The target was a GGDEF domain-containing protein from an unclassified Colwellia, with the sequence: MNKTNNEISELKSKLSKAKQDAISDSLTGFLNRRGYEQKLTDIDIRETHSSLMIDIDHFKRINDNFGHLIGDKVIQKVALSIKNHISDIDIAVRYGGEEFMVIIVNKPINEAKNIAEQIRLTINNLKLKQKNSDNFLPQISVSIGIAETKHDKHWQDLIQRADKALYEAQLSGRNLTKTTV

The starting design was a 66-residue minibinder: MREETARLLRELGEEHNVKPAELLEQAVREGYSPEEILKYLEKIPGIPSSFRRRARYALEDEAERQ

In silico complex, binder last:
């Protein structure tokens, strides 16, 4: 009896970990692409939502100058800054290596822009000290693109508009938010 | 001369570590149409999706300017 119960408990733990690994990014705790797609099926795209597409400015330079381990810590700090400015019903995704995507549920673009600016400014004010060093990392910034739902049939259409706005922010000098017009 | 678009493609390639971006840059400088270059871009295997998206935007913007 007790050995069989221990085997069942261990199997449950292994299955739970495998499910968590399938939907989440282990570095940040954010959803991966598979995880967010499942979450989006529970949300009515016909309602008003906004998307943020966020990219760390000059991230290659951070890795080149400070190494991959420091780059990972920057990613974690950026993810934490994002998490602290969104609600539990919002969806946070590590979309690429230094890219993040957020769905701000049931909020229009003006509210989403306020949230995006709080995120951007918080990240720009981070002071990150290198471990075992008196040196600080250079100032970190992100660029953010924002879009609101517009009779979209597919979540990817909303996300693509936010992604284009992010591209425009990067072209306009980085460390900016842009909305689609 | 499409110098700004060619420079942007080079910078994107360096940022994303995408060596084939040099061929996209050269095709722009040699006067190939954005549509021809887009066809090639979509066929490059193994490049990061972020690079492909940004390069597509740059070429689509160039096409609108012409």
């Amino acid at each position: 009896m007790n050995k069989t119960n221990n085997e069942i408990s261990e199997l449950k733990s292994k299955l739970s970990k495998a499910k968590q690994d399938a939907i989440s990014d282990s570095l940040t705790g954010f959803l991966n692409r598979r995880g967010y797609e499942q979450k989006l099926t529970d949300i009515d795209i016909r309602e008003t939502h906004s998307s943020l597409m966020i990219d760390i400015d000059h991230f290659k330079r951070i890795n080149d100058n400070f190494g991959h381990l420091i780059g990972d810590k920057v990613i974690q700090k950026v993810a934490l800054s994002i998490k602290n400015h969104i609600s539990d019903i919002d969806i946070a995704v590590r979309y690429g290596g230094e890219e993040f995507m957020v769905i701000i549920v049931n909020k229009p673009i003006n509210e989403a822009k306020n949230i995006a600016e709080q995120i951007r400014l918080t990240i720009n004010n981070l002071k990150l000290k290198q471990k075992n060093s008196d040196n600080f990392l250079p100032q970190i910034s992100v660029s953010i693109g924002i879009a609101e739902t517009k009779h979209d049939k597919h979540w990817q259409d909303l996300i693509q508009r936010a992604d284009k706005a992010l591209y425009e922010a990067q072209l306009s000098g980085r460390n900016l938010t842009k909305t689609t017009v | 001369m499409r110098e700004e678009t060619a420079r942007l493609l080079r910078e994107l390639g360096e940022e994303h570590n995408v060596k084939p971006a040099e061929l996209l840059e050269q095709a722009v400088r040699e006067g190939y149409s954005p549509e021809e270059i887009l066809k090639y871009l979509e066929k490059i295997p193994g490049i990061p999706s972020s690079f492909r998206r940004r390069a597509r935007y740059a070429l689509e913007d160039e096409a609108e300017r012409q």

The site centred on a target helix bearing Asp163, Lys164, Tyr167, Gln170 and Leu171, along with Glu99 on a nearby strand. The binder met this surface mainly through Arg53, Arg54, Tyr57, Ala58 and Asp61 of its fourth helix, supported by Leu8 of its first. All structures and effects on binding described here were predicted by computation, not measured.

The first step combined E14S, N17Y and Y57W, and was predicted to impair binding severely. Binder residues Glu14 and Asn17 had only grazed the target's Lys60, whereas Tyr57 had hydrogen-bonded to target Asp163 and rested against that residue, Lys164 and Tyr167. The bulkier tryptophan may have fitted this surface poorly, although the variant could not be placed reliably on the target.

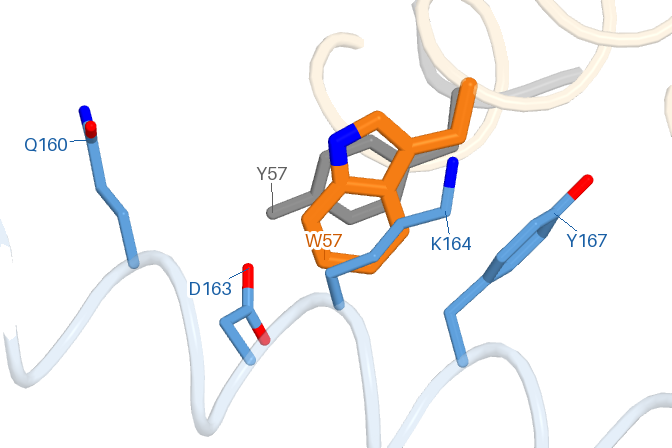
Y57W is overlaid on the earlier pose, with the old side chain gray, the new one orange, and target Asp163, Lys164 and Tyr167 blue. Dashes in these pictures mark polar contacts in a single prediction; the text follows the consensus of the predictions, so the two can differ.

With E14K, L38E and Y57R, the design greatly underperformed the start in silico. Arginine removed the aromatic ring at binder position 57 and would have brought a positive charge near target Lys164. Leu38, in the binder's third helix, had made no lasting target contact, so a charge there might instead have disturbed the fold.

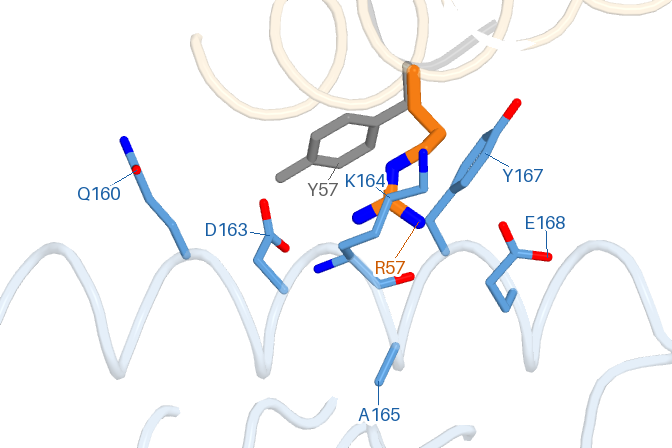
Y57R is superimposed on the earlier pose beside target Asp163, Lys164 and Tyr167.

The replacements E35D, I44A and A58I were predicted to impair binding. Of these binder positions, only 58 had steadily engaged the target, through a backbone hydrogen bond to Tyr167. A branched isoleucine could have crowded so close an approach, but no dependable model of the complex emerged to confirm it.

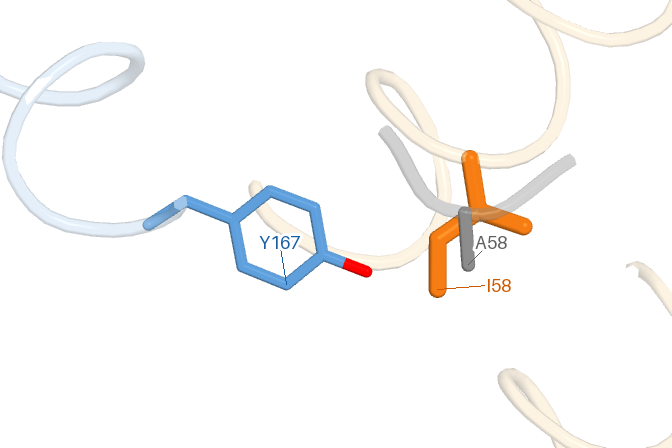
A58I is shown next to target Tyr167.

Pairing R53S with Y57I produced a large loss in predicted binding. The binder's Arg53 had formed salt bridges with target Glu99 and Asp163, which a short, neutral serine cannot make. Isoleucine, meanwhile, offered neither the flat ring nor the hydroxyl of Tyr57. Either loss could have contributed.

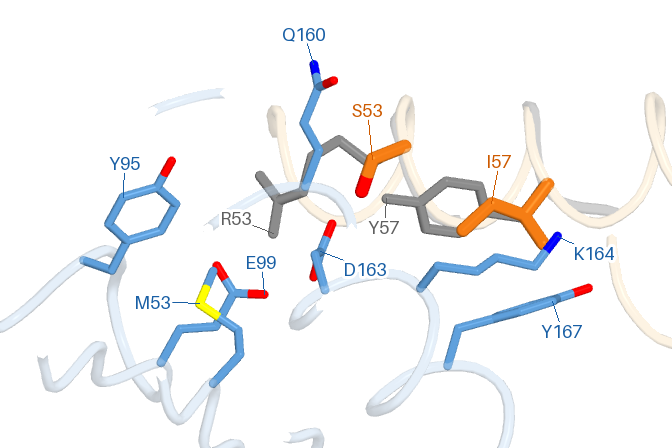
R53S and Y57I are laid onto the earlier pose near target Glu99, Asp163, Lys164 and Tyr167.

The fifth step, S50N with Y57R, also fell far short of the start in silico. Binder Ser50 had made only glancing contact with target Glu99. The likelier cause was therefore the exchange of a well-packed tyrosine for a flexible, charged arginine.

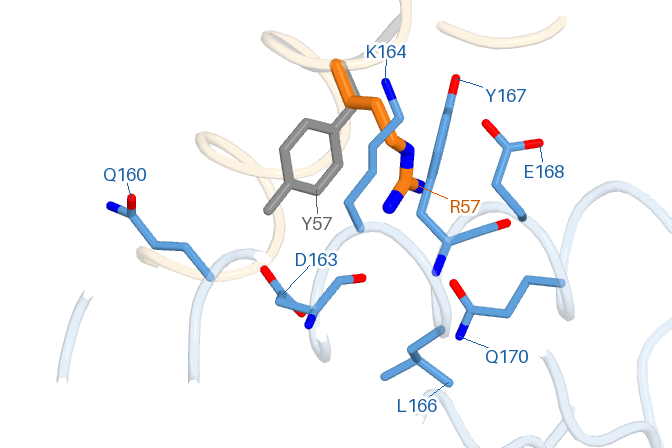
Y57R appears on the earlier pose among target Asp163, Lys164, Tyr167 and Gln170.

Next came E15P and Y57F, which were predicted to weaken binding sharply. Phenylalanine kept the ring at binder position 57 but lacked the hydroxyl for hydrogen bonding to target Asp163. This did not prove that the hydroxyl was essential, because proline has no backbone amide hydrogen and may have distorted the binder's first helix.

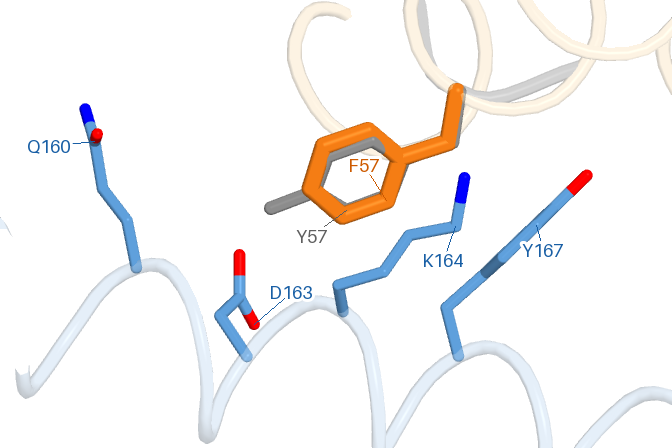
Y57F is overlaid on the earlier pose with target Asp163, Lys164 and Tyr167.

A variant carrying L8F and E15P underperformed by a wide margin in silico. Binder Leu8 had nestled against target Tyr167 and Leu171, where a rigid phenyl ring might have been too large. The proline was again a suspect, since this time the loss occurred with the binder's Tyr57 intact.

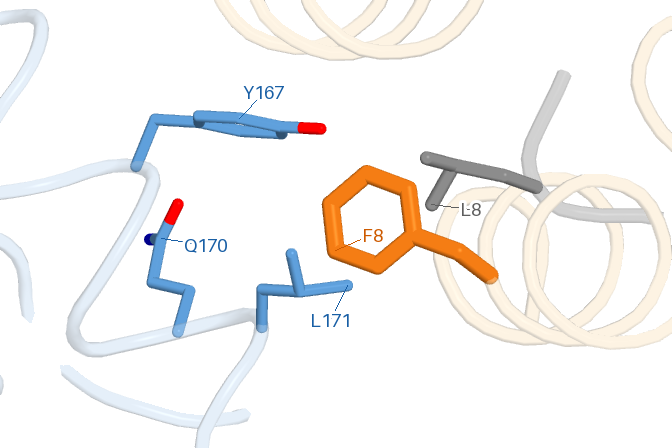
L8F is shown with target Tyr167, Gln170 and Leu171.

Introducing L8K and Y57R together was predicted to impair binding greatly. Both original binder side chains had lain against the target's Tyr167, and both became positively charged. Covering an aromatic surface with groups that prefer water was probably unfavorable, though the variant's position on the target remained uncertain.

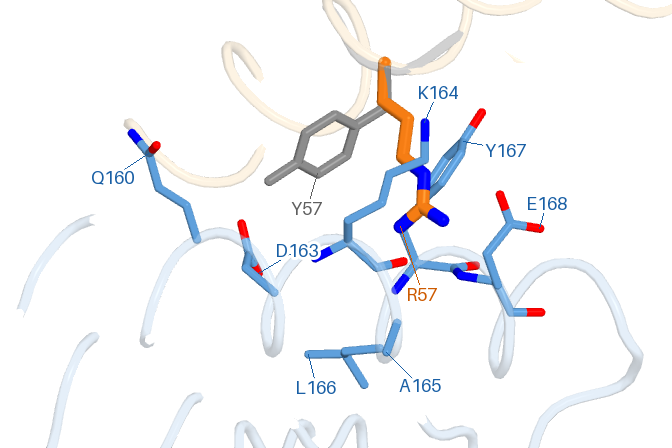
Y57R is set on the earlier pose alongside target Asp163, Lys164, Tyr167 and Glu168.

The ninth step made the replacements E15Q, R54Y and D61N, and underperformed the start in silico. The amides removed binder negative charges that had sat near target Glu98 and Glu168. However, the step also gave up the salt bridges from binder Asp61 to target Lys164 and from binder Arg54 to target Glu99 and Asp163. The lost attraction may have outweighed any relief from repulsion.

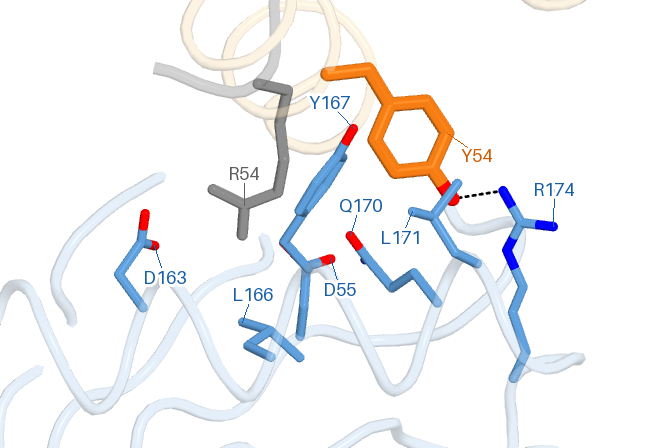
R54Y is drawn among target Asp55, Asp163, Tyr167 and Gln170.

Predicted binding dropped steeply with L8K, E15K and Y57H. Reversing the charge of binder Glu15 might in principle have suited the nearby target Glu98. Any such benefit was apparently overwhelmed by the loss of the binder's nonpolar Leu8, the smaller and more polar ring at position 57, or both. The starting design remained the current lead.

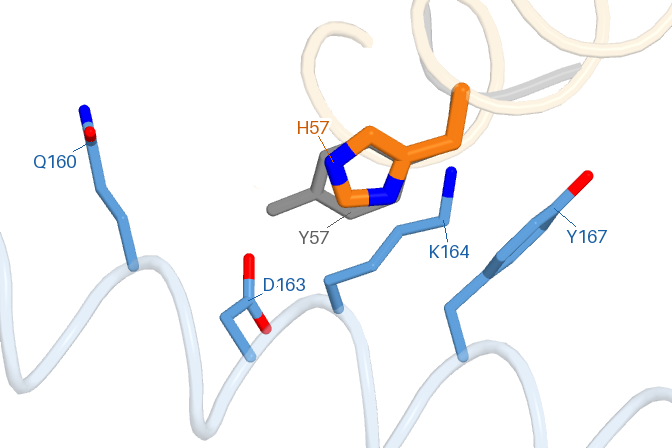
Y57H is superimposed on the earlier pose near target Asp163, Lys164 and Tyr167.

The combination of N17D, S49E and R54K outperformed the start in silico. Like the arginine before it, binder Lys54 lay against target Tyr167 and hydrogen-bonded to Gln170, but its charge now paired with target Asp55 instead of Glu99 and Asp163. This may have spared it from sharing acidic partners with its neighbor Arg53.

Elsewhere, Asp17 in a binder loop settled against target Lys60, and binder Glu49 just reached target Arg33, where serine had made no steady contact. Both placed an acid near a basic group. No single replacement could be given the credit, and all three were carried forward in the current lead.

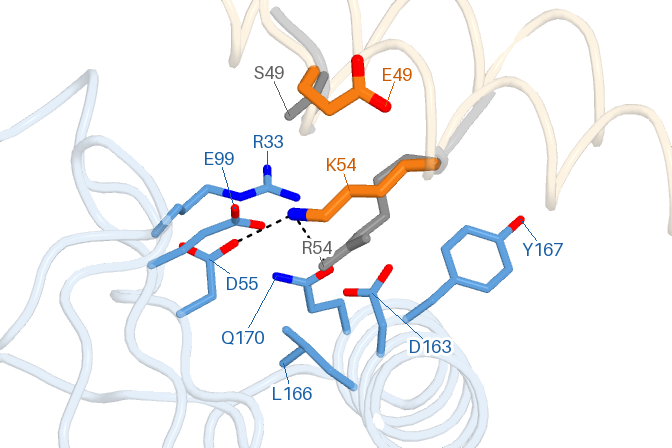
R54K and S49E are shown with target Arg33, Asp55, Glu99, Asp163, Tyr167 and Gln170.

Adding L8I and E11A was predicted to improve binding further. Binder Ile8 kept the contact with target Leu171 but lost the one with Tyr167, while position 11 had no steady partner before or after. The contacts thus did not explain the gain, although alanine may have stabilized the first helix. Both replacements were retained.

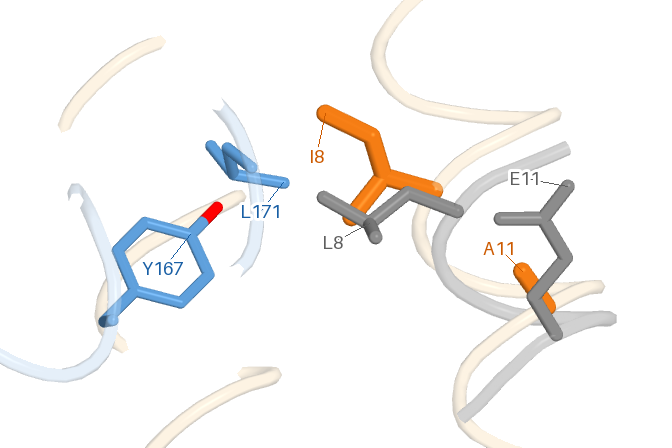
L8I and E11A appear with target Tyr167 and Leu171.

The following step, E14R with R53M, greatly underperformed the current lead in silico. Binder Glu14 had merely brushed target Lys60, but Arg53 had paired with target Glu99 and Asp163, despite lying near the target's positive Arg33. Methionine preserved much of the side chain's length without its charge, suggesting that packing alone was insufficient there.

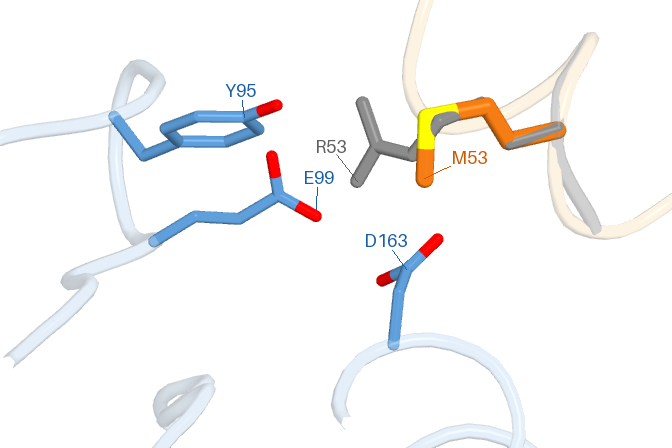
R53M is laid onto the earlier pose beside target Tyr95, Glu99 and Asp163.

With M1S and I37V, the design outperformed the current lead in silico and took its place. Neither the binder's N-terminal residue nor position 37 in its third helix touched the target consistently, before or after the change. An effect on the binder's own structure was possible, but the interface offered no explanation.

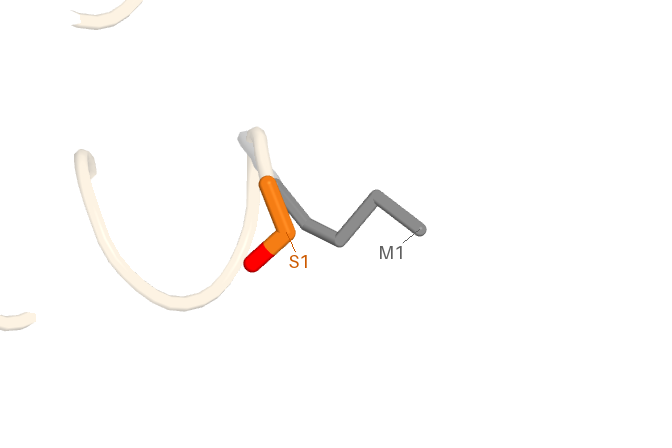
M1S is shown with no target residue close enough to be drawn.

The replacements D17Q, R53K and Y57H were predicted to impair binding strongly. Glutamine removed the binder's negative charge beside target Lys60. Lysine kept the charge at position 53, but lacked the broad guanidinium group with which arginine had engaged target Glu99 and Asp163. Because binder Tyr57 was lost too, the step could not show whether lysine alone would have been tolerated.

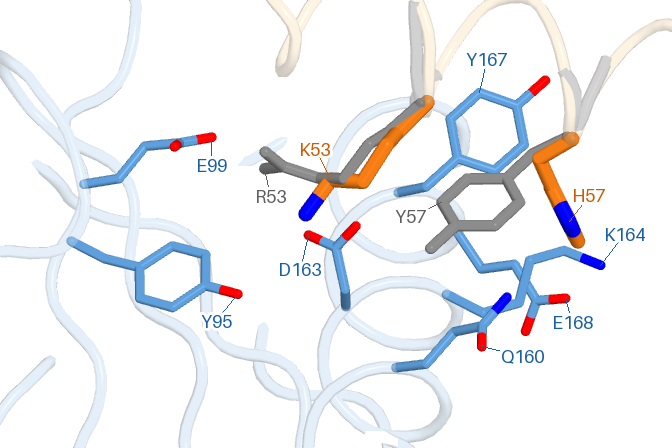
R53K and Y57H are overlaid on the earlier pose with target Glu99, Asp163, Lys164 and Tyr167.

A design bearing E15D and K54W fell far behind the current lead in silico. Binder Asp15 gained a salt bridge to target Arg174, where Glu15 had only skimmed target Lys60. Binder Trp54 rested against target Tyr167 and Gln170, but lost the lysine's salt bridge to Asp55 and its hydrogen bond to Gln170. Aromatic packing and a new ion pair elsewhere apparently did not compensate.

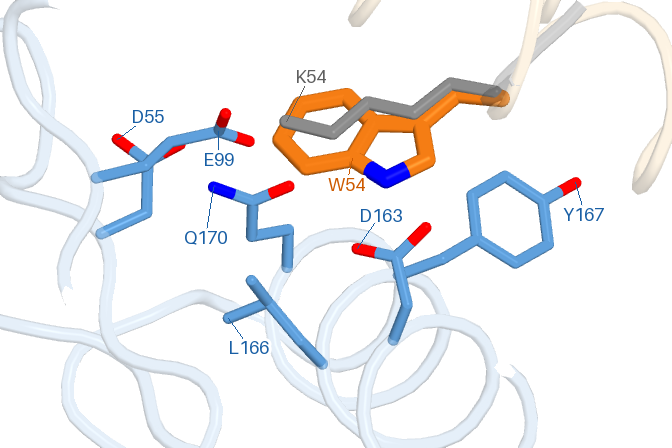
K54W is shown among target Asp55, Tyr167 and Gln170.

Combining I8L, E49H and K54H was predicted to impair binding severely. In the current lead, binder Glu49 had come to form a salt bridge with target Arg33, complementing the one between binder Lys54 and target Asp55. Histidine, mostly uncharged at neutral pH, was probably a poor substitute in either pair. The effect of restoring the binder's Leu8 could not be separated, and the variant had no reliable placement.

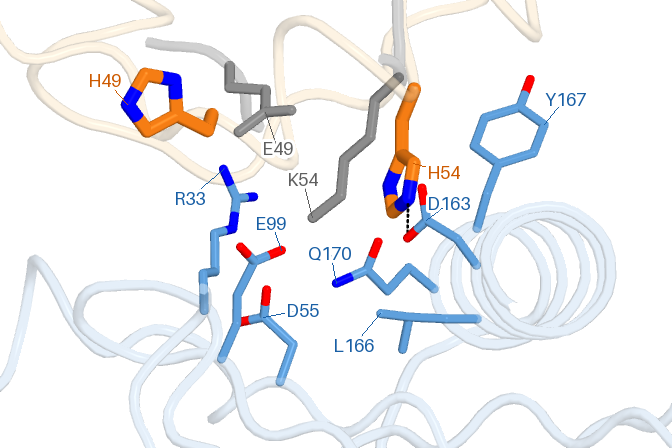
K54H and E49H are drawn with target Arg33, Asp55, Tyr167 and Gln170.

The best design overall came from the fourteenth step and carried M1S, L8I, E11A, N17D, I37V, S49E and R54K. It far outperformed the start in silico, and its interface was modelled with confidence. Its sequence was: SREETARILRALGEEHDVKPAELLEQAVREGYSPEEVLKYLEKIPGIPESFRRKARYALEDEAERQ

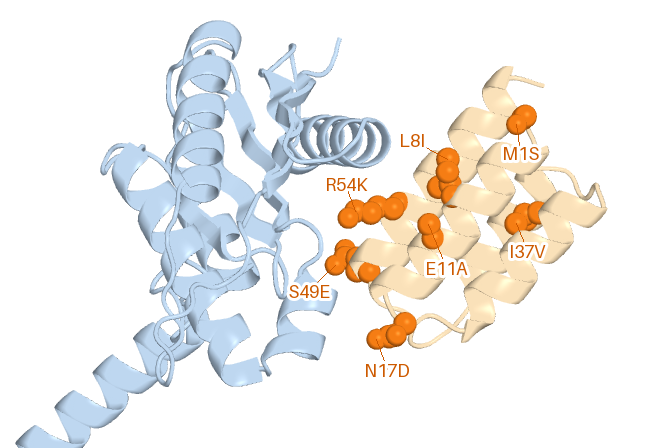
The whole final complex is shown with the target pale blue, the binder pale orange, and side chains that differ from the start as orange spheres.

Taken together, the predictions favored a binder that packed against the target's Tyr167 helix and matched the charges around it. On the binder's fourth helix, this meant a tyrosine at 57 to lie against target Lys164 and Tyr167 and hydrogen-bond to Asp163, an arginine at 53 to pair with Glu99 and Asp163, and a lysine at 54 to reach Asp55 and Gln170. Acidic side chains at binder positions 17, 49 and 61 faced target Lys60, Arg33 and Lys164, respectively, while an aliphatic residue at position 8 covered target Leu171.

The predictions disfavored every variant that replaced the binder's Tyr57 or Arg53, even conservatively, as well as those with an aromatic ring at 54, lysine or phenylalanine at 8, or proline at 15. Since replacements were always made in groups, these preferences remained inferences. The designs that fared best in silico kept Arg53 and Tyr57, held a flexible positive side chain at 54, and offered acids to the basic residues at the edges of the site.